The starting design is a nanobody set against a mostly helical patch of a STAS/SEC14 domain-containing protein from Hymenobacter.

Target: MIPTPPLPLLQLTPRPDLGILMGRWGFQPGPAQLPAAYEELARVGLREKCCFWLQDIRRRTLNDPQTTQWLLTDFFPDMAAQLGARLCVAYLVGPDLHQQIVTGPAFAPIDSYTGQPFVVGFFGDEGEAISWLTAQQEAAHP

Starting nanobody: QVQLVESGGGLVQAGGSLRLSCAASGSLSGIYLEGWYRQAPGKQRELVAAIIFGVLIEYADSVKGRFTLSRDNAKNTVYLQMNSLKPEDTAVYYCNVFKRRSYWGQGTQVTVSS

Here is the predicted structure of the unmutated complex.
Amino acid sequence: MIPTPPLPLLQLTPRPDLGILMGRWGFQPGPAQLPAAYEELARVGLREKCCFWLQDIRRRTLNDPQTTQWLLTDFFPDMAAQLGARLCVAYLVGPDLHQQIVTGPAFAPIDSYTGQPFVVGFFGDEGEAISWLTAQQEAAHP
Amino acid sequence: QVQLVESGGGLVQAGGSLRLSCAASGSLSGIYLEGWYRQAPGKQRELVAAIIFGVLIEYADSVKGRFTLSRDNAKNTVYLQMNSLKPEDTAVYYCNVFKRRSYWGQGTQVTVSS
Repeated sequence: MIPTPPLPLLQLTPRPDLGILMGRWGFQPGPAQLPAAYEELARVGLREKCCFWLQDIRRRTLNDPQTTQWLLTDFFPDMAAQLGARLCVAYLVGPDLHQQIVTGPAFAPIDSYTGQPFVVGFFGDEGEAISWLTAQQEAAHP
Repeated sequence: QVQLVESGGGLVQAGGSLRLSCAASGSLSGIYLEGWYRQAPGKQRELVAAIIFGVLIEYADSVKGRFTLSRDNAKNTVYLQMNSLKPEDTAVYYCNVFKRRSYWGQGTQVTVSS
């Protein structure tokens, strides 16, 4: 019996039909594994010129607070600057994590990103995440 | 915008020690990871040791207990103390800083003779 190959840390699938870059995270990484994943995400996002990202983290937990701070203050603003457009990131999360996010203090509501070069949303359903990203696309091109 | 200067490589007999240094300059706020990778001939570059956010230190399993990573914050310099060196540690060692992208030093050769 041949064993099933392990899931990759990050599998990226551009969806030009939807205008979305999809990332599927296969497991919770150690912190030293994250730089290579974010470099690949940045490279593909810039190659595809795509500022509408769906990031499926249903197999993960939240990043630690320092990584979260780094994303919000360094990585996402830099990506938006390089893309020349506002970056929209929809996180697809499992039910327990979704409940923690909506009832906890860790992340601001979507409307608190007004004036920021990016916006982050959390969703328990992939269809809702895609609908939200589609709405962001329509707002950018009325 | 980040420059890295490596030093301290060379030839040493098995069982010996070397200390590598990596001095960083430029725009140094917002660093995620700083540390050392190595690449032996015909092999892929691999992580040796890293400091994440200036506090969490990770080592490759092959070097645990023999190598020690430390940082001098005043000099913006990361040190890799390599003890009990083995011929399989022979490689080009690269300093790495990840801020929003990776920055690499030019590499320093470490050769461990049997």

Residues are numbered sequentially along each chain, not by an antibody scheme. All structures and outcomes here come from computed predictions of the interface, not from measurements.

In CDR1, the binder's Tyr32 lies against the target's Leu34, Pro35, Thr67 and Trp70. CDR2 covers target Pro31 and Ala32 and reaches Gln66, while CDR3 runs from target Glu39 past Trp70 to the acidic Asp74 and Asp78. Each design is compared with the parent sequence, the best so far.

## Design 1: CDR2 and CDR3

The binder's Leu56 touches target Pro31, Phe98 rests on Pro35, Glu39 and Trp70, and Arg100 forms salt bridges with Asp74 and Asp78. What do L56Y, F98L and R100T do?

By the model, this design is much less likely to bind, and no reliable pose emerges. Losing a positive charge beside two aspartates is a plausible cause.

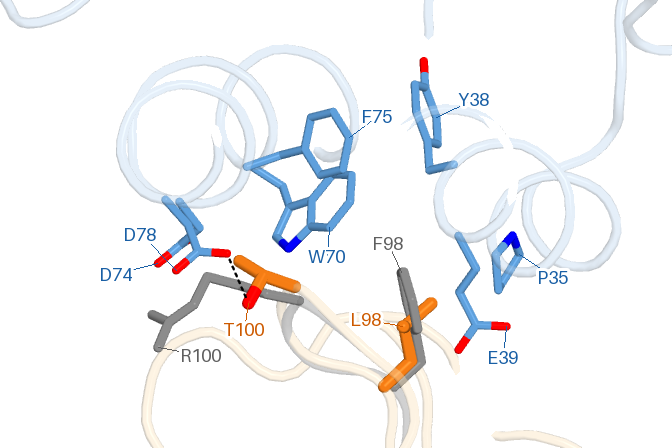
R100T and F98L near target Pro35, Trp70, Asp74 and Asp78, with old side chains gray, new ones orange and target residues blue. Throughout, dashed lines are the polar contacts of just the one model drawn; some don't hold up in repeat predictions, and the text doesn't count them.

## Design 2: CDR1 and CDR3

What about G30W, Y32V and S102R? The binder's Gly30 grazes target Trp70 and Asp74, Tyr32 adds to its packing a hydrogen bond to the Pro31 backbone, and Ser102 hydrogen-bonds to Glu39.

Predicted binding becomes far less likely, with no convincing placement. Valine may be too short to replace the ring, though the other edits could also contribute.

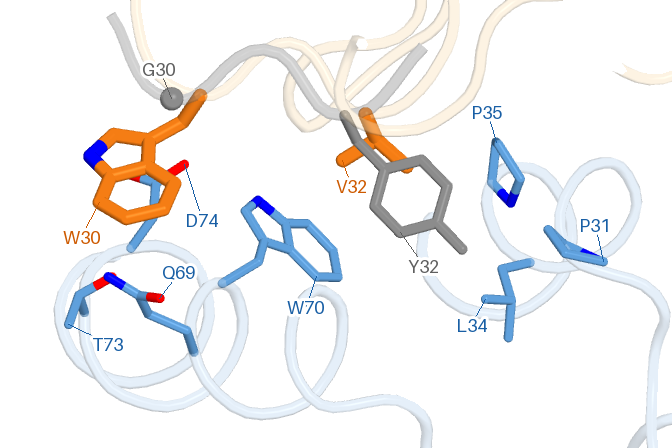
Y32V and G30W near target Pro31, Pro35, Trp70 and Asp74.

## Design 3: positions 58 and 98

The binder's Glu58 only brushes target Pro31 and Ala32, while Phe98 covers Pro35, Glu39 and Trp70. How do E58Y and F98V fare?

The model rates this pair much less likely to bind. Without a dependable pose, contacts cannot explain why.

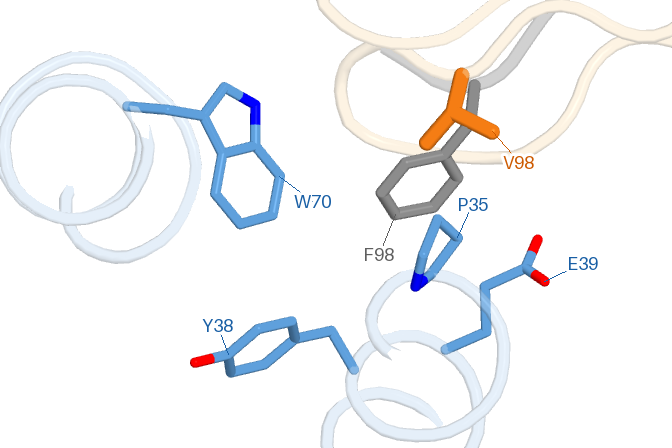
F98V, overlaid on the parent's pose, near target Pro35, Glu39 and Trp70.

## Design 4: positions 30, 56 and 98

What if F98V comes with G30S and L56S, replacing the binder residues that graze target Trp70 and Asp74 and touch Pro31?

This design is more likely to bind, by the model, and becomes the parent sequence. Val98 keeps target Pro35 and Trp70, and neither serine makes a lasting contact. The binder's Tyr32 gains a hydrogen bond to target Thr67, and Arg101 now forms a salt bridge with Asp78 and touches Gln82. Some packing on target Leu34, Pro35 and Trp70 is lost. The loops seem to resettle, with no single edit clearly responsible.

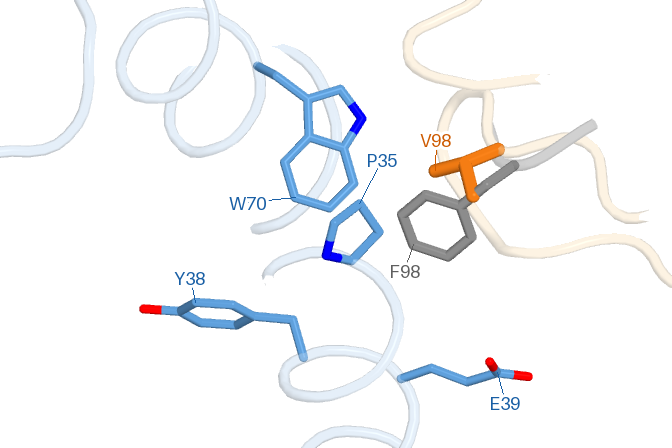
F98V near target Pro35, Tyr38, Glu39 and Trp70.

## Design 5: positions 32, 99 and 100

The binder's Tyr32 now hydrogen-bonds to target Pro31 and Thr67, Lys99 bonds through its backbone to Trp70, and Arg100 lies against Asp74 and Asp78. What follows from Y32L, K99R and R100Y?

Binding is much less likely in the model, which finds no trustworthy pose. Losing the ring at 32, the charge at 100, or both could explain it.

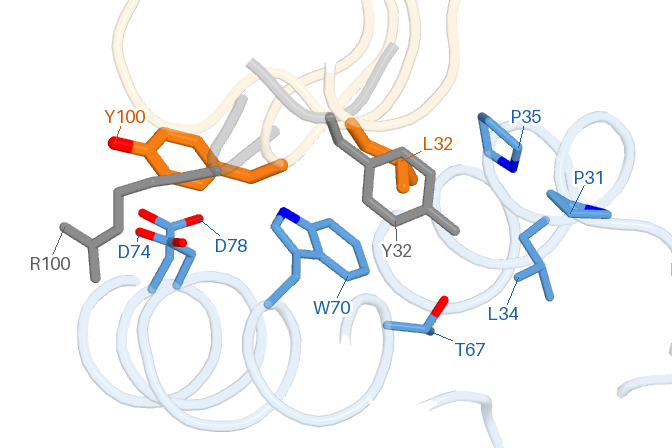
Y32L and R100Y near target Pro35, Trp70, Asp74 and Asp78.

## Design 6: positions 32, 33 and 52

How does the interface take Y32W, L33A and I52V? The binder's Tyr32 sits among target Pro31, Pro35, Thr67 and Trp70, and Leu33 and Ile52 both touch Ala32.

The predicted chance of binding falls sharply, and the placement is uncertain. Tryptophan may be too bulky, or trimming both neighbours of target Ala32 may leave a gap.

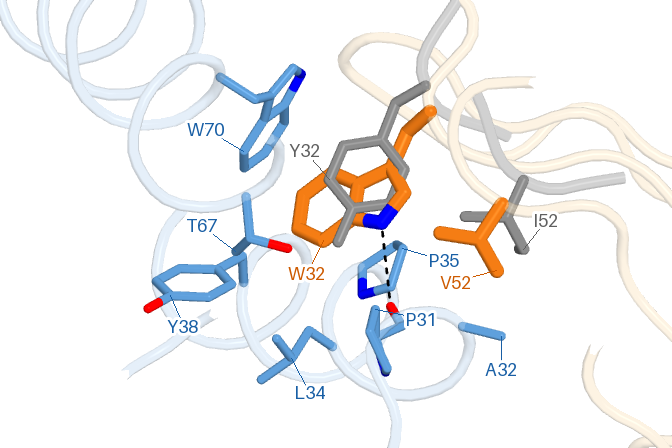
Y32W and I52V near target Pro31, Ala32, Pro35 and Trp70.

## Design 7: positions 32 and 53

The binder's Phe53 rests on target Gln66 and Thr67, and Tyr32 also touches Thr67. What happens with Y32V and F53N?

The result is far less likely to bind, by the model, and has no settled pose. Removing both rings probably strips too much packing from this helix.

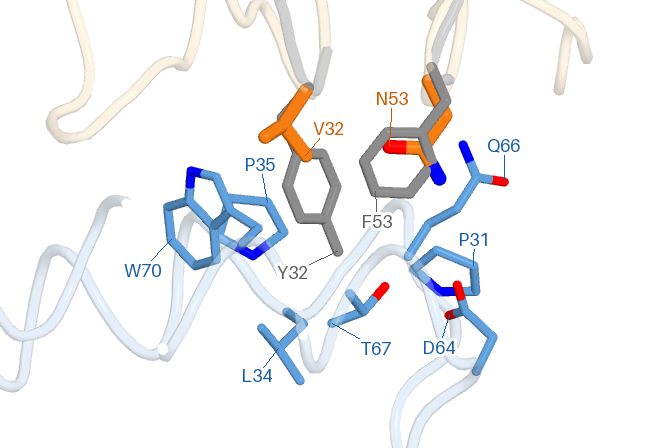
Y32V and F53N, overlaid on the parent's pose, near target Gln66, Thr67 and Trp70.

## Design 8: three loops

What of Y32E, F53M and V98I? Both binder rings meet target Thr67, and Val98 touches Pro35 and Trp70.

The model makes binding much less likely and cannot place the nanobody reliably. Glutamate would put a charge against prolines and a tryptophan, probably a poor match.

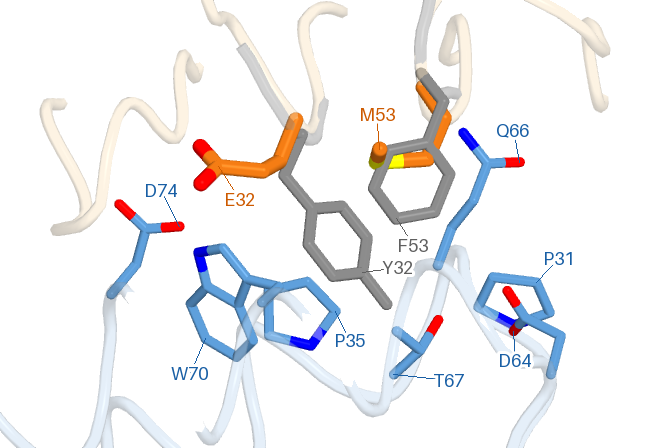
Y32E and F53M, overlaid on the parent's pose, near target Pro35, Thr67 and Trp70.

## Design 9: positions 33, 100 and 102

The binder's Leu33 touches target Ala32, Arg100 meets Asp74 and Asp78, and Ser102 hydrogen-bonds to Glu39. What do L33G, R100Y and S102G bring?

They leave the design far less likely to bind in the prediction, with no clear pose. Two glycines remove side-chain contacts and may loosen the loops, while the charge at 100 disappears.

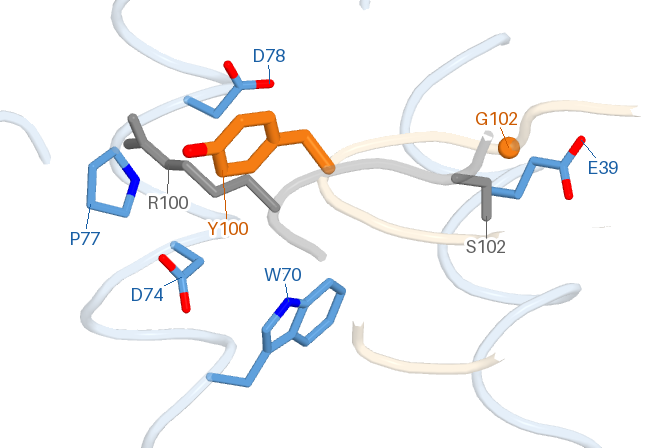
R100Y and S102G near target Glu39, Asp74 and Asp78.

## Design 10: positions 53 and 100

Suppose F53G and R100Y replace the binder's ring on target Gln66 and Thr67 and its arginine by Asp74 and Asp78. What then?

Modelled binding is much less likely, and no firm pose appears. Every design replacing Arg100 has suffered, suggesting that its charge matters, although it is never edited alone.

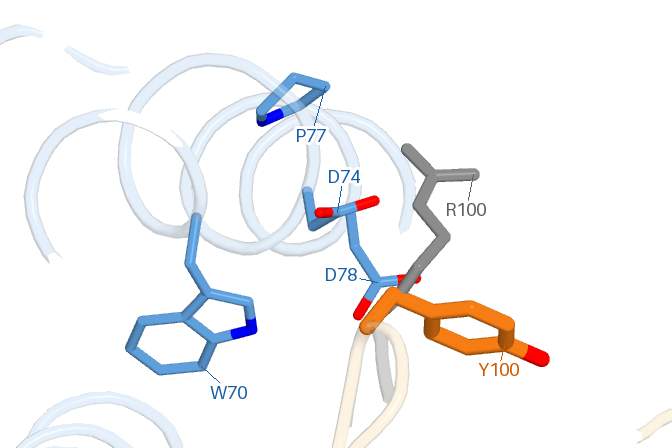
R100Y near target Trp70, Asp74 and Asp78.

## Design 11: positions 32 and 52

Where do Y32K and I52L lead? The binder's Tyr32 lies between target Pro35 and Trp70, and Ile52 touches Ala32.

By the model, binding is far less likely, with the pose unresolved. A flexible, charged lysine probably cannot stand in for a flat ring.

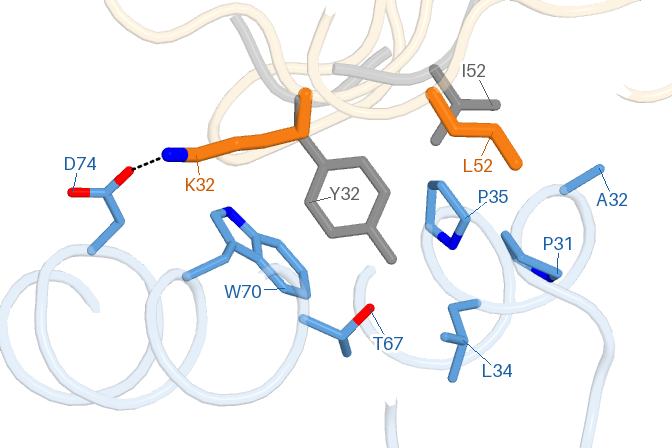
Y32K and I52L near target Ala32, Pro35 and Trp70.

## Design 12: positions 58 and 102

The binder's Glu58 skims target Pro31 and Ala32, and Ser102 hydrogen-bonds to Glu39. How do E58Y and S102Y compare?

This pair is predicted to be much less likely to bind and gives no credible pose. Arginine, glycine and tyrosine at 102 all accompany losses, hinting that a small hydroxyl-bearing residue suits target Glu39.

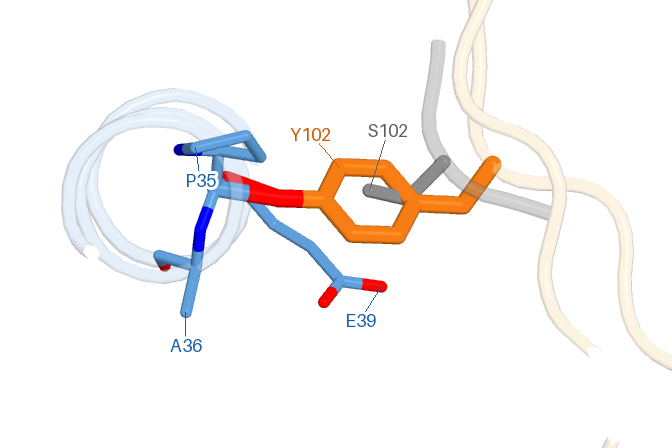
S102Y near target Pro35, Ala36 and Glu39.

## Design 13: positions 32 and 53

What about Y32F and F53Q? The binder's Tyr32 hydrogen-bonds to target Pro31 and Thr67, and Phe53 touches Gln66 and Thr67.

The model finds binding about as likely as before, and the parent sequence stays. Phe32 loses both hydrogen bonds but lies against target Pro35, Gln66, Thr67 and Trp70, while Gln53 keeps Gln66. The binder's Leu33 gains target Pro35, and Leu47 gains Ala32 and Gln33. The six-membered ring at 32 seems to matter more than its hydroxyl.

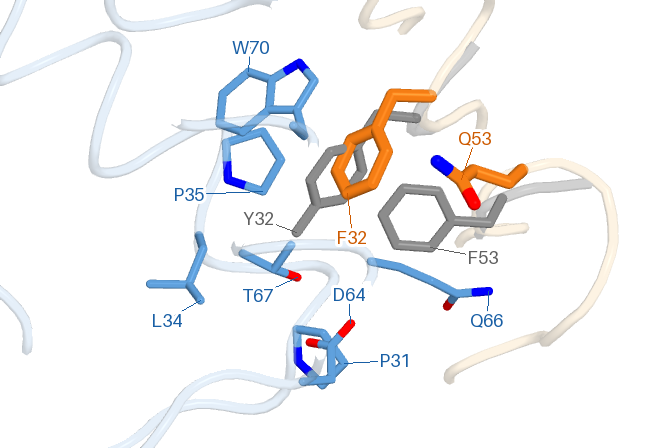
Y32F and F53Q near target Pro35, Gln66, Thr67 and Trp70.

## Design 14: positions 31, 52 and 58

The binder's Ile31 has no persistent target contact, Ile52 touches target Ala32, and Glu58 grazes Pro31 and Ala32. What comes of I31T, I52V and E58Y?

Binding is more likely, by the model, and this becomes the parent sequence. Thr31 stays clear of the target. Val52 keeps target Ala32, which the binder's Tyr58 and framework Leu47 now also touch, and Tyr58 hydrogen-bonds to target Gln33. A snugger surround for the alanine may explain the gain, but I52V and E58Y both appear in earlier losses, so context seems to matter.

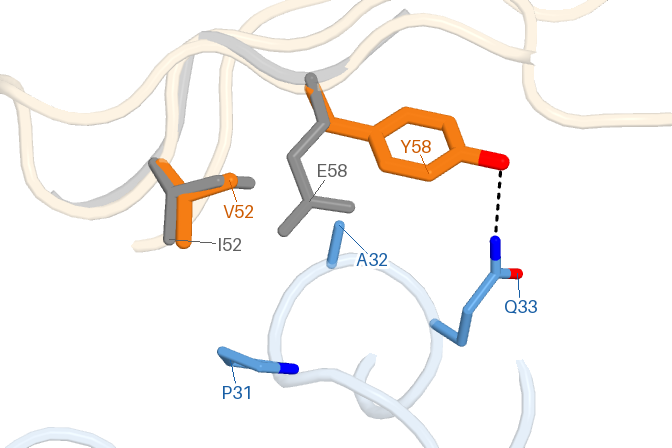
E58Y and I52V near target Pro31, Ala32 and Gln33.

## Design 15: positions 33, 58 and 99

How do L33W, Y58H and K99L fare? The binder's Leu33 and Tyr58 flank target Ala32, Tyr58 bonds to Gln33, and the Lys99 backbone bonds to Trp70.

The predicted likelihood of binding drops steeply, and the pose is uncertain. Tryptophan may crowd target Ala32, and histidine may not reach Gln33.

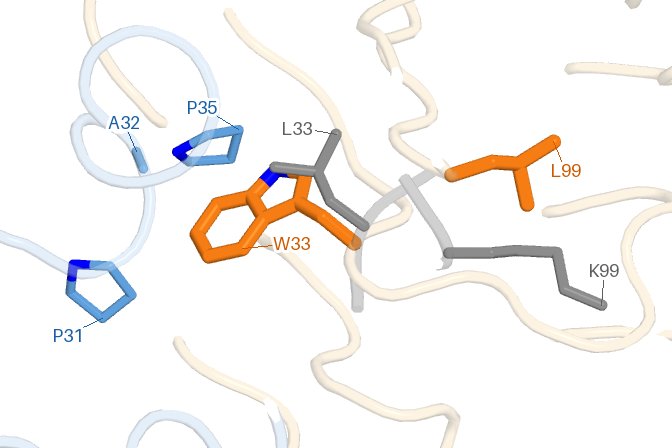
L33W and K99L near target Pro31, Ala32 and Pro35.

## Design 16: positions 55 and 99

The binder's Val55 has no regular target contact, and Lys99 meets target Trp70 through its backbone. What do V55T and K99L do?

The model finds this design more likely to bind, and both edits are kept. Thr55 stays off the target, Leu99 preserves the backbone bond, and the binder's Arg100 regains a salt bridge with target Asp78. Neither new side chain adds a contact, so the benefit is probably indirect.

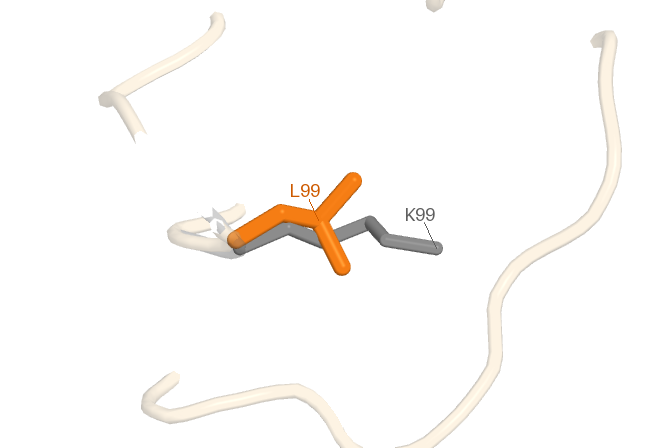
K99L, with no target residue close enough to be drawn.

## What the target wants

Design 16 is the best overall, with a confidently predicted interface, and by the model it is far more likely to bind than the start. It carries G30S, I31T, I52V, V55T, L56S, E58Y, F98V and K99L.

Final nanobody: QVQLVESGGGLVQAGGSLRLSCAASGSLSSTYLEGWYRQAPGKQRELVAAIVFGTSIYYADSVKGRFTLSRDNAKNTVYLQMNSLKPEDTAVYYCNVVLRRSYWGQGTQVTVSS

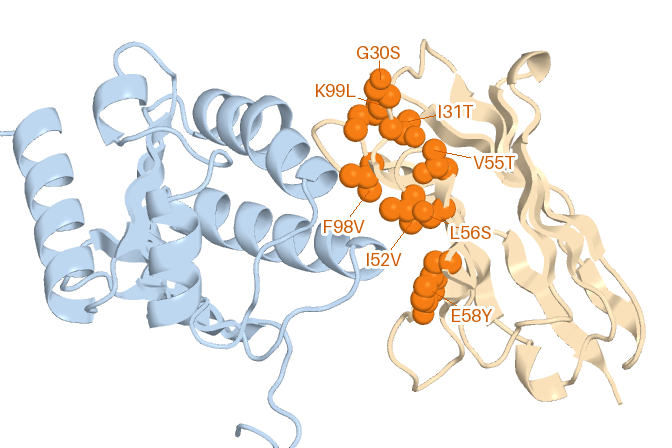
The final complex, with the target pale blue, the binder pale orange and side chains that differ from the start as orange spheres.

The predictions favor tyrosine or phenylalanine at binder position 32, against target Pro35, Thr67 and Trp70, with a compact Val98 also meeting Pro35 and Trp70. Around target Ala32 they favor the nonpolar Leu33, Leu47 and Val52, plus Tyr58 reaching Gln33. Position 53 covers target Gln66 with phenylalanine, or with glutamine alongside Phe32.

They also favor keeping the binder's Arg100 and Arg101 at the acidic patch of target Asp74 and Asp78, and the small Ser102 beside target Glu39, which framework Trp104 hydrogen-bonds. Position 99 works through its backbone and needs no charge.

The predictions argue against aliphatic, charged or oversized residues at binder position 32, tiny or bulky ones at 33, and replacing Arg100 or Ser102. Because every design combines edits, these preferences remain inferences.